Substitutions in a minibinder against a Lunatimonas HPt domain-containing protein

The target is an HPt domain-containing protein from Lunatimonas.

Target sequence: MDKPDRHEKIYDLINLEEISGGSNEFIEQMILLFLDQAENTMKGMKQALDTGNIREIRNLAHQLKPSVDNIRVEELGKTIRQVEDLAENRPNSSDLPHQVSLAMEQLAELVGQLKRDFSSLL

Starting minibinder sequence: SKKKKKLKQLLRLAKYMLKYPDQAEMFFIAFVKANLKDPDDQEIKQFVEKIGEYYRKGGPKELKKLIKELEKEIEKE

Predicted complex (target, then binder):
Amino acid sequence: MDKPDRHEKIYDLINLEEISGGSNEFIEQMILLFLDQAENTMKGMKQALDTGNIREIRNLAHQLKPSVDNIRVEELGKTIRQVEDLAENRPNSSDLPHQVSLAMEQLAELVGQLKRDFSSLL
Amino acid sequence: SKKKKKLKQLLRLAKYMLKYPDQAEMFFIAFVKANLKDPDDQEIKQFVEKIGEYYRKGGPKELKKLIKELEKEIEKE
């Protein structure tokens, strides 16, 4: 695990390719929309943590979940579900800030990979 | 033909919006942006507007109607 290369993607496009029917333009627009959502989610989660806005943390996790699932990011999918569950059911747990921070780290890594892989769009 | 290819893409979009309602808006916006540069056939604009109505009204019944209309139109091509 200490020798990753650019072929160790944490996402895949199998679902988007099926939905697109082979349209690269559609896939590219989906990626651009996801990048915008991801940036807004990272900013929103940081602000919500800083202000103790647990409802917003839960809402952001809930909204991101289907987007992460669509590009099959398994570990982030697990983390975002834990964030949603903790925010809903155990909002005072010390695990919630830790899981939100982990989700933001995982999302930043995903954004970095997508920006590199789709750099011609940016 | 280009019209037939576009209609098939619209049909696929509509079917996946029905199957994955949590992603339907994102699929729709991505489709519009992917096709924004193309001078539109008036029929394509009509179908895009109908897809938008599904999003606003949230009715799978409307989307199923649109699917049948698209299938009919594709047969004519």

All structures and outcomes described here are computational predictions, and none has been checked by experiment.

Round 1. The starting design is the first incumbent, the best design so far, against which a variant is compared. E43I replaces a glutamate in the binder's third helix that has no lasting contact with the target. The variant ranks about level with the incumbent, and the substitution is not kept. Isoleucine makes no lasting contact either, so trading a charge for a hydrophobic group here probably leaves the interface undisturbed.

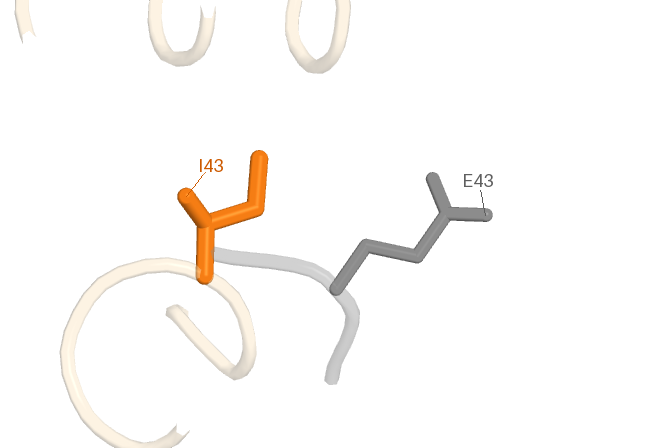
E43I, with no target residue near enough to draw; close-ups show the old side chain in gray, the new one in orange and target residues in blue. Here and below, any dashes link polar atoms that lie close in one sampled model; only those that persist from model to model count as bonds in the text.

Round 2. D22N and A30N both alter the binder's second helix, where D22 grazes target P66 and A30 nestles against target F26, Q29 and M30. The pair ranks far lower, and the model finds no convincing placement for the binder. Asparagine at position 30 plausibly brings too much bulk and polarity to a largely hydrophobic patch, but its effect cannot be separated from the loss of charge at position 22.

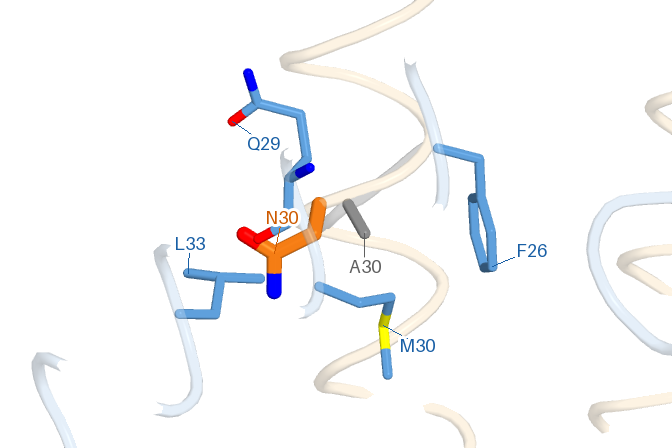
A30N, superimposed on the incumbent's pose, with target F26, Q29, M30 and L33.

Round 3. Y16F removes the hydroxyl from a tyrosine in the binder's first helix that rests against target I19. With it, A30Y puts an aromatic ring where alanine meets target F26, Q29 and M30. This variant ranks far below the incumbent, and no reliable binding arrangement emerges. Crowding at position 30 is the likelier cause, since that is much the larger change in shape, although neither substitution is tested alone.

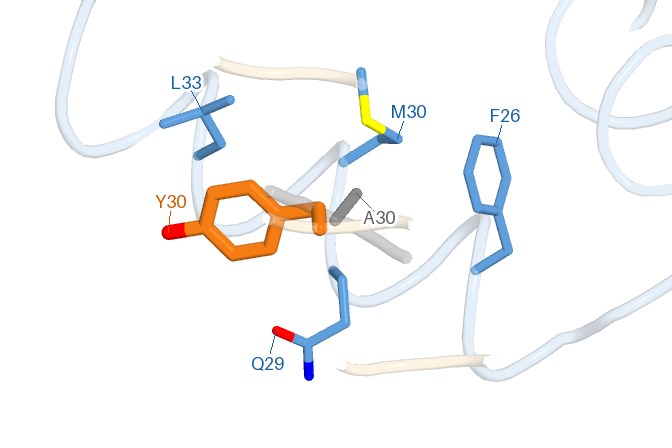
A30Y beside target F26, Q29, M30 and L33.

Round 4. Y16V exchanges the binder tyrosine lying against target I19 for a short, branched side chain. The result ranks lower. Valine still touches I19, so the list of contacts does not explain the decline. It may meet I19 less well, and its branching close to the backbone is generally unfavorable in a helix. The incumbent keeps Y16.

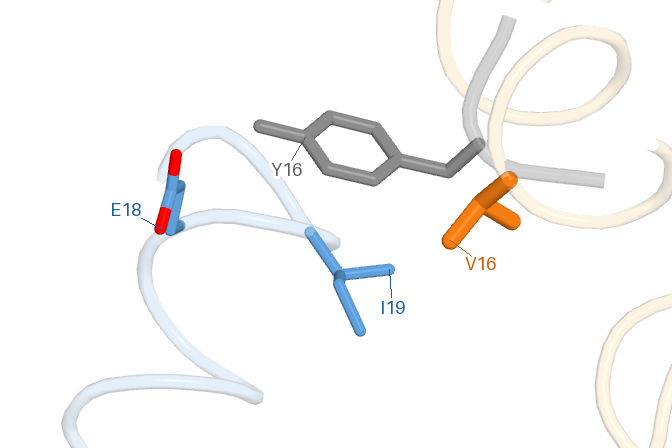
Y16V with target E18 and I19.

Round 5. A30V, made alone, adds two methyl groups to the binder alanine that sits against target F26, Q29 and M30. The ranking falls far lower, and the complex can no longer be modelled with confidence. Because valine is hydrophobic, polarity cannot be the explanation. The binder's helix probably approaches the target so closely here that even a modest branch does not fit.

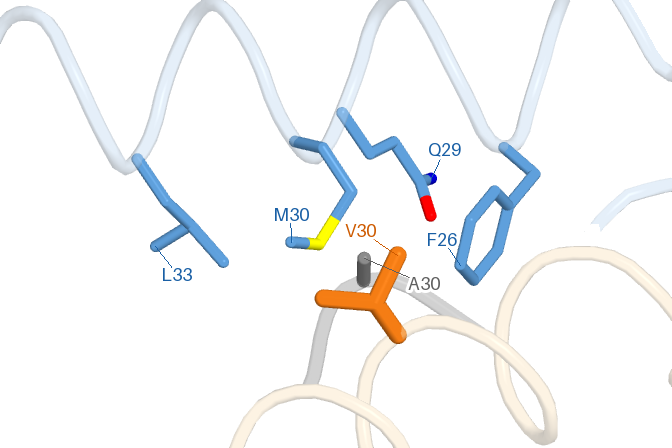
A30V among target F26, Q29, M30 and L33.

Round 6. F27S takes a ring from the binder's second helix, where it contacts target I19, M30 and N70. The serine variant ranks lower and is set aside. S27 touches target F26 and M30 but no longer reaches I19 or N70. Elsewhere, binder Y16 gains a hydrogen bond to N70, and binder Q23 settles against that same residue. These gains apparently fail to repay the loss of a broad hydrophobic surface.

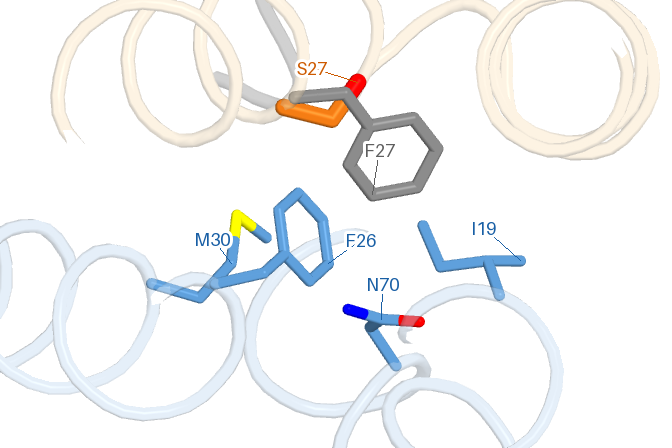
F27S with target I19, F26, M30 and N70.

Round 7. Q9L and R12K change the binder's first helix. Q9 only brushes target S20 and S23, while R12 hydrogen-bonds to the backbone of target E18 and leans on I19. Together the substitutions rank lower, and neither is retained. K12 preserves the hydrogen bond but loses the packing against I19, and L9 makes only glancing contact with target I19, S20 and G21. Arginine's broader tip may suit this surface better, though the leucine could also be responsible.

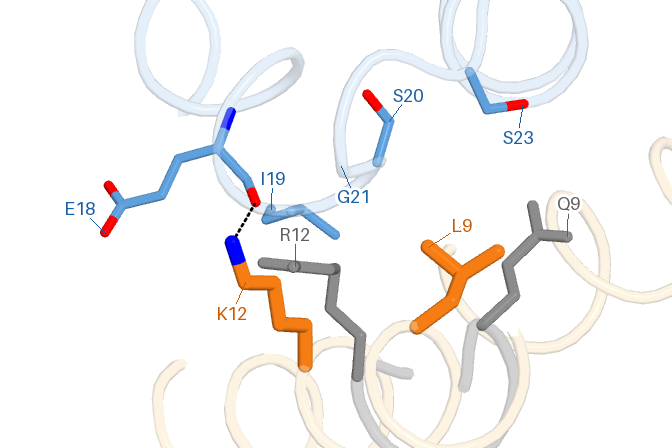
R12K and Q9L with target E18, I19, S20, G21 and S23.

Round 8. M26V shortens a methionine in the binder's second helix that lies across target M30, L33 and F34. The variant ranks far lower, with no dependable pose on the target. Methionine is long and flexible enough to follow an uneven hydrophobic surface. Valine probably lacks that reach, which suggests that hydrophobicity is insufficient without the appropriate shape.

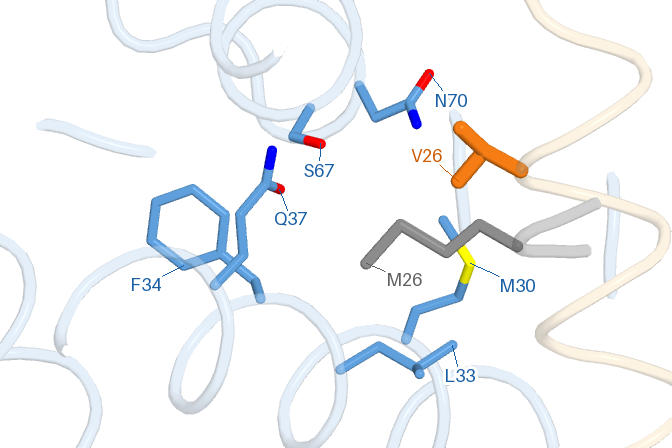
M26V with target M30, L33, F34, Q37, S67 and N70.

Round 9. A30G removes the binder methyl group that contacts target F26, Q29 and M30. Glycine ranks lower than alanine, although the binder still docks. G30 only skims those residues and target L33, and binder Q23 loses its hydrogen bond to target N70. The methyl group seems to fill useful space, and glycine's flexibility may also loosen the helix.

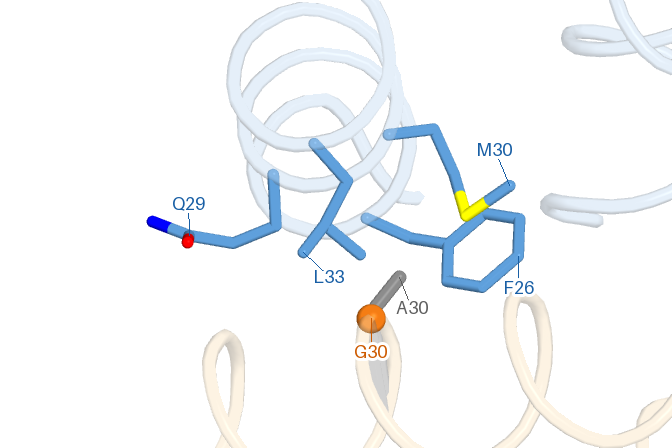
G30 in place of alanine (A30G), with target F26, Q29, M30 and L33.

Round 10. A30S adds a hydroxyl to the same binder alanine, facing target F26, Q29 and M30. It ranks far lower, and the predicted pose becomes uncertain. A buried hydroxyl needs both room and a hydrogen-bonding partner, and this site may offer neither. Taken with valine and glycine, the result suggests that a small gap is less costly here than extra atoms. The starting design remains the incumbent.

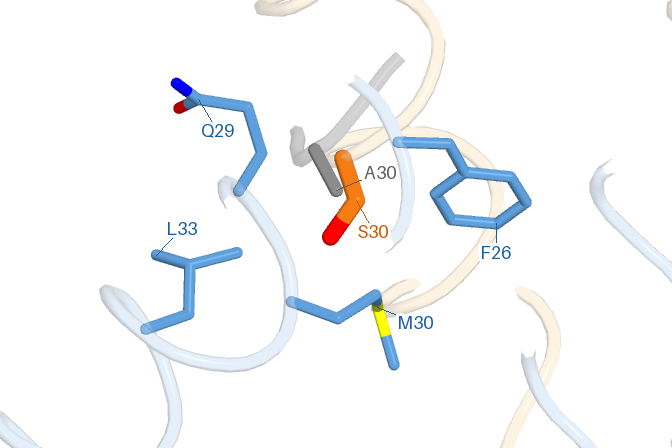
A30S next to target F26, Q29, M30 and L33.

Round 11. Y20D replaces a tyrosine in the loop between the binder's first two helices, a residue with no persistent target contact. The variant ranks higher and becomes the incumbent. Aspartate forms no persistent contact either, so direct interactions do not account for the gain. Removing an exposed ring or changing the loop's preferred shape might contribute.

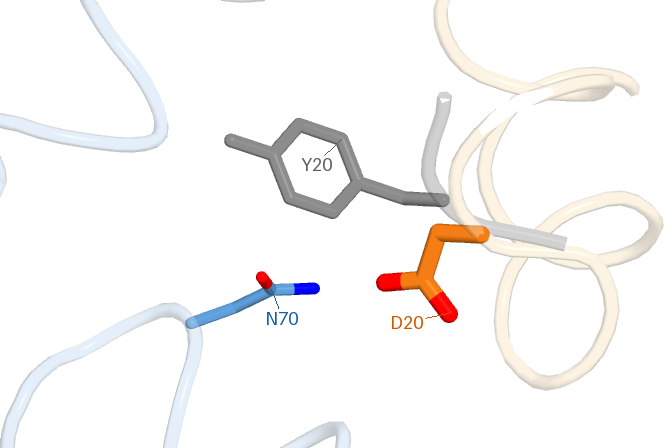
Y20D near target N70.

Round 12. Y16N and K33R are made together on the design carrying D20. In this incumbent, binder Y16 hydrogen-bonds to target E18 and rests on E18 and I19, while binder K33, in the second helix, lies against target Q29. The pair ranks higher, and both substitutions are carried forward. N16 still touches I19 and now hydrogen-bonds to its backbone. R33 keeps the contact with Q29, while binder R12 loses its packing on I19. The new hydrogen bond, which valine's side chain could not make in round 4, is a plausible source of the gain, but arginine may share the credit.

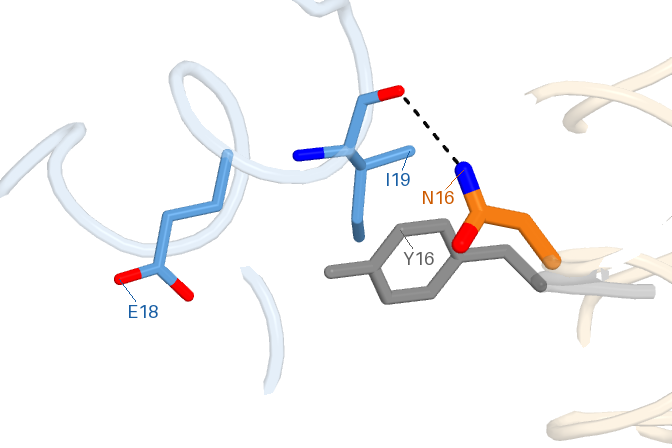
Y16N with target E18 and I19.

Round 13. D20S revisits the binder's loop, where the incumbent's aspartate lightly brushes target N70. The ranking is essentially unchanged, so D20 stays. Serine has no sustained contact with the target. A negative charge therefore seems unnecessary here, and the gain in round 11 may owe more to replacing tyrosine with something small and polar.

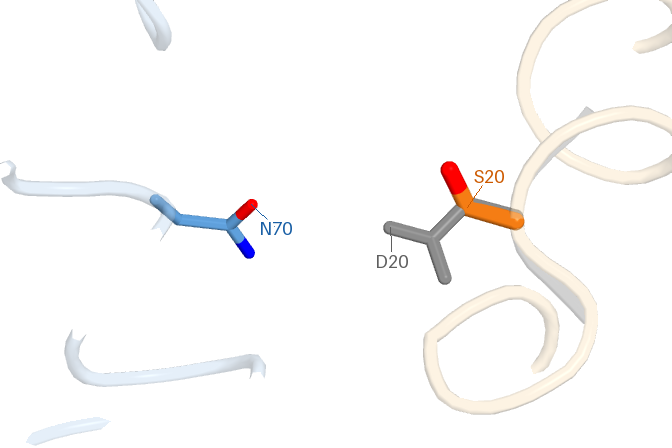
D20S near target N70.

Round 14. F31D substitutes a short, charged side chain for a ring in the binder's second helix that rests against target F26. This design ranks far lower than the incumbent, and the model cannot place it securely. Aspartate presumably gives up the contact between the rings while bringing a charge, which prefers water, up against a hydrophobic surface.

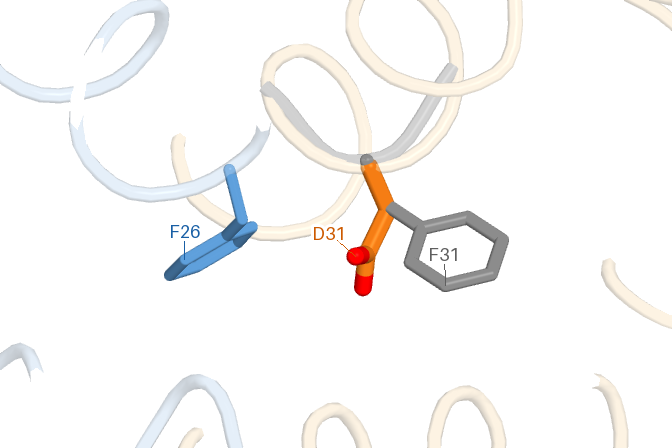
F31D beside target F26.

Round 15. Q23W and A30F introduce aromatic residues into the binder's second helix. Q23 hydrogen-bonds to target S67 and N70 and lies against P66 and N70, while A30 contacts target F26, Q29 and M30. The combination ranks far lower and yields no trustworthy complex. Phenylalanine is probably too large for a site that does not accept valine, and tryptophan is unlikely to reproduce glutamine's hydrogen bonds. Either could be enough, so the round says little about Q23W alone.

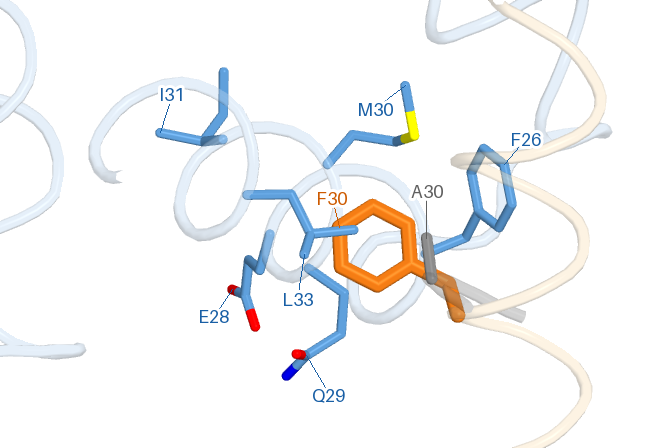
A30F, superimposed on the incumbent's pose, with target F26, E28, Q29, M30, I31 and L33.

Round 16. F31H exchanges the binder phenylalanine against target F26 for a smaller, more polar ring. Histidine ranks higher, and the variant becomes the incumbent. H31 keeps the contact with F26, and no new partner explains the improvement. Unlike aspartate, histidine offers a flat aromatic face and is mostly uncharged at neutral pH. It may preserve the packing while tolerating nearby water better than phenylalanine does.

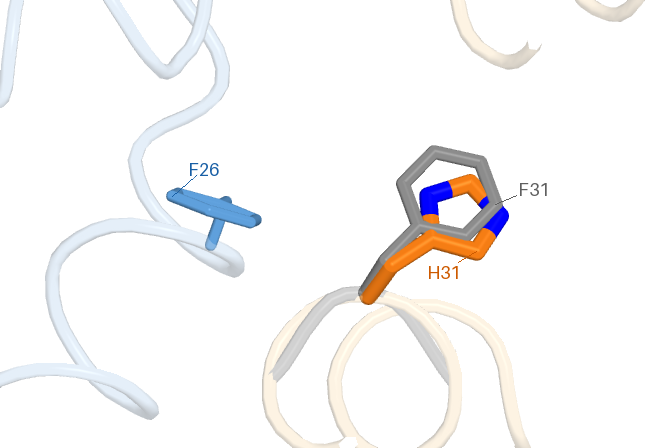
F31H beside target F26.

The best design overall carries Y16N, Y20D, H31 from F31H, and K33R. It ranks far higher than the starting design, and its interface is predicted with confidence.

Final minibinder sequence: SKKKKKLKQLLRLAKNMLKDPDQAEMFFIAHVRANLKDPDDQEIKQFVEKIGEYYRKGGPKELKKLIKELEKEIEKE

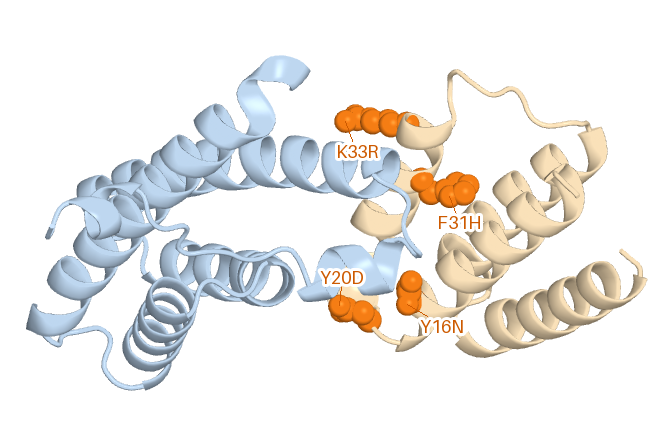
The final complex, with the target in pale blue, the binder in pale orange and the side chains that differ from the start as orange spheres.

The predictions favor a binder that lays its second helix closely against target F26, Q29, M30 and L33. At binder position 30 they favor alanine over every alternative tried. Around it they favor a long, flexible methionine at 26 against target M30 and L33, a large hydrophobic ring at 27 against target I19, F26 and M30, and a ring at 31, preferably histidine, against target F26. Binder I29 and A34 extend this surface to target L33 and to E25 and F26, respectively, but neither is varied.

At the margins, the favored design uses polar side chains. Binder R12 and N16 hydrogen-bond to the backbone of target E18 and I19, respectively, Q23 hydrogen-bonds to target S67 and N70, and R33 lies along target Q29, although the individual value of these residues is not isolated. A small polar residue is preferred at loop position 20. The predictions argue against anything larger than alanine or as small as glycine at binder position 30, valine at 16 or 26, serine at 27, and aspartate at 31.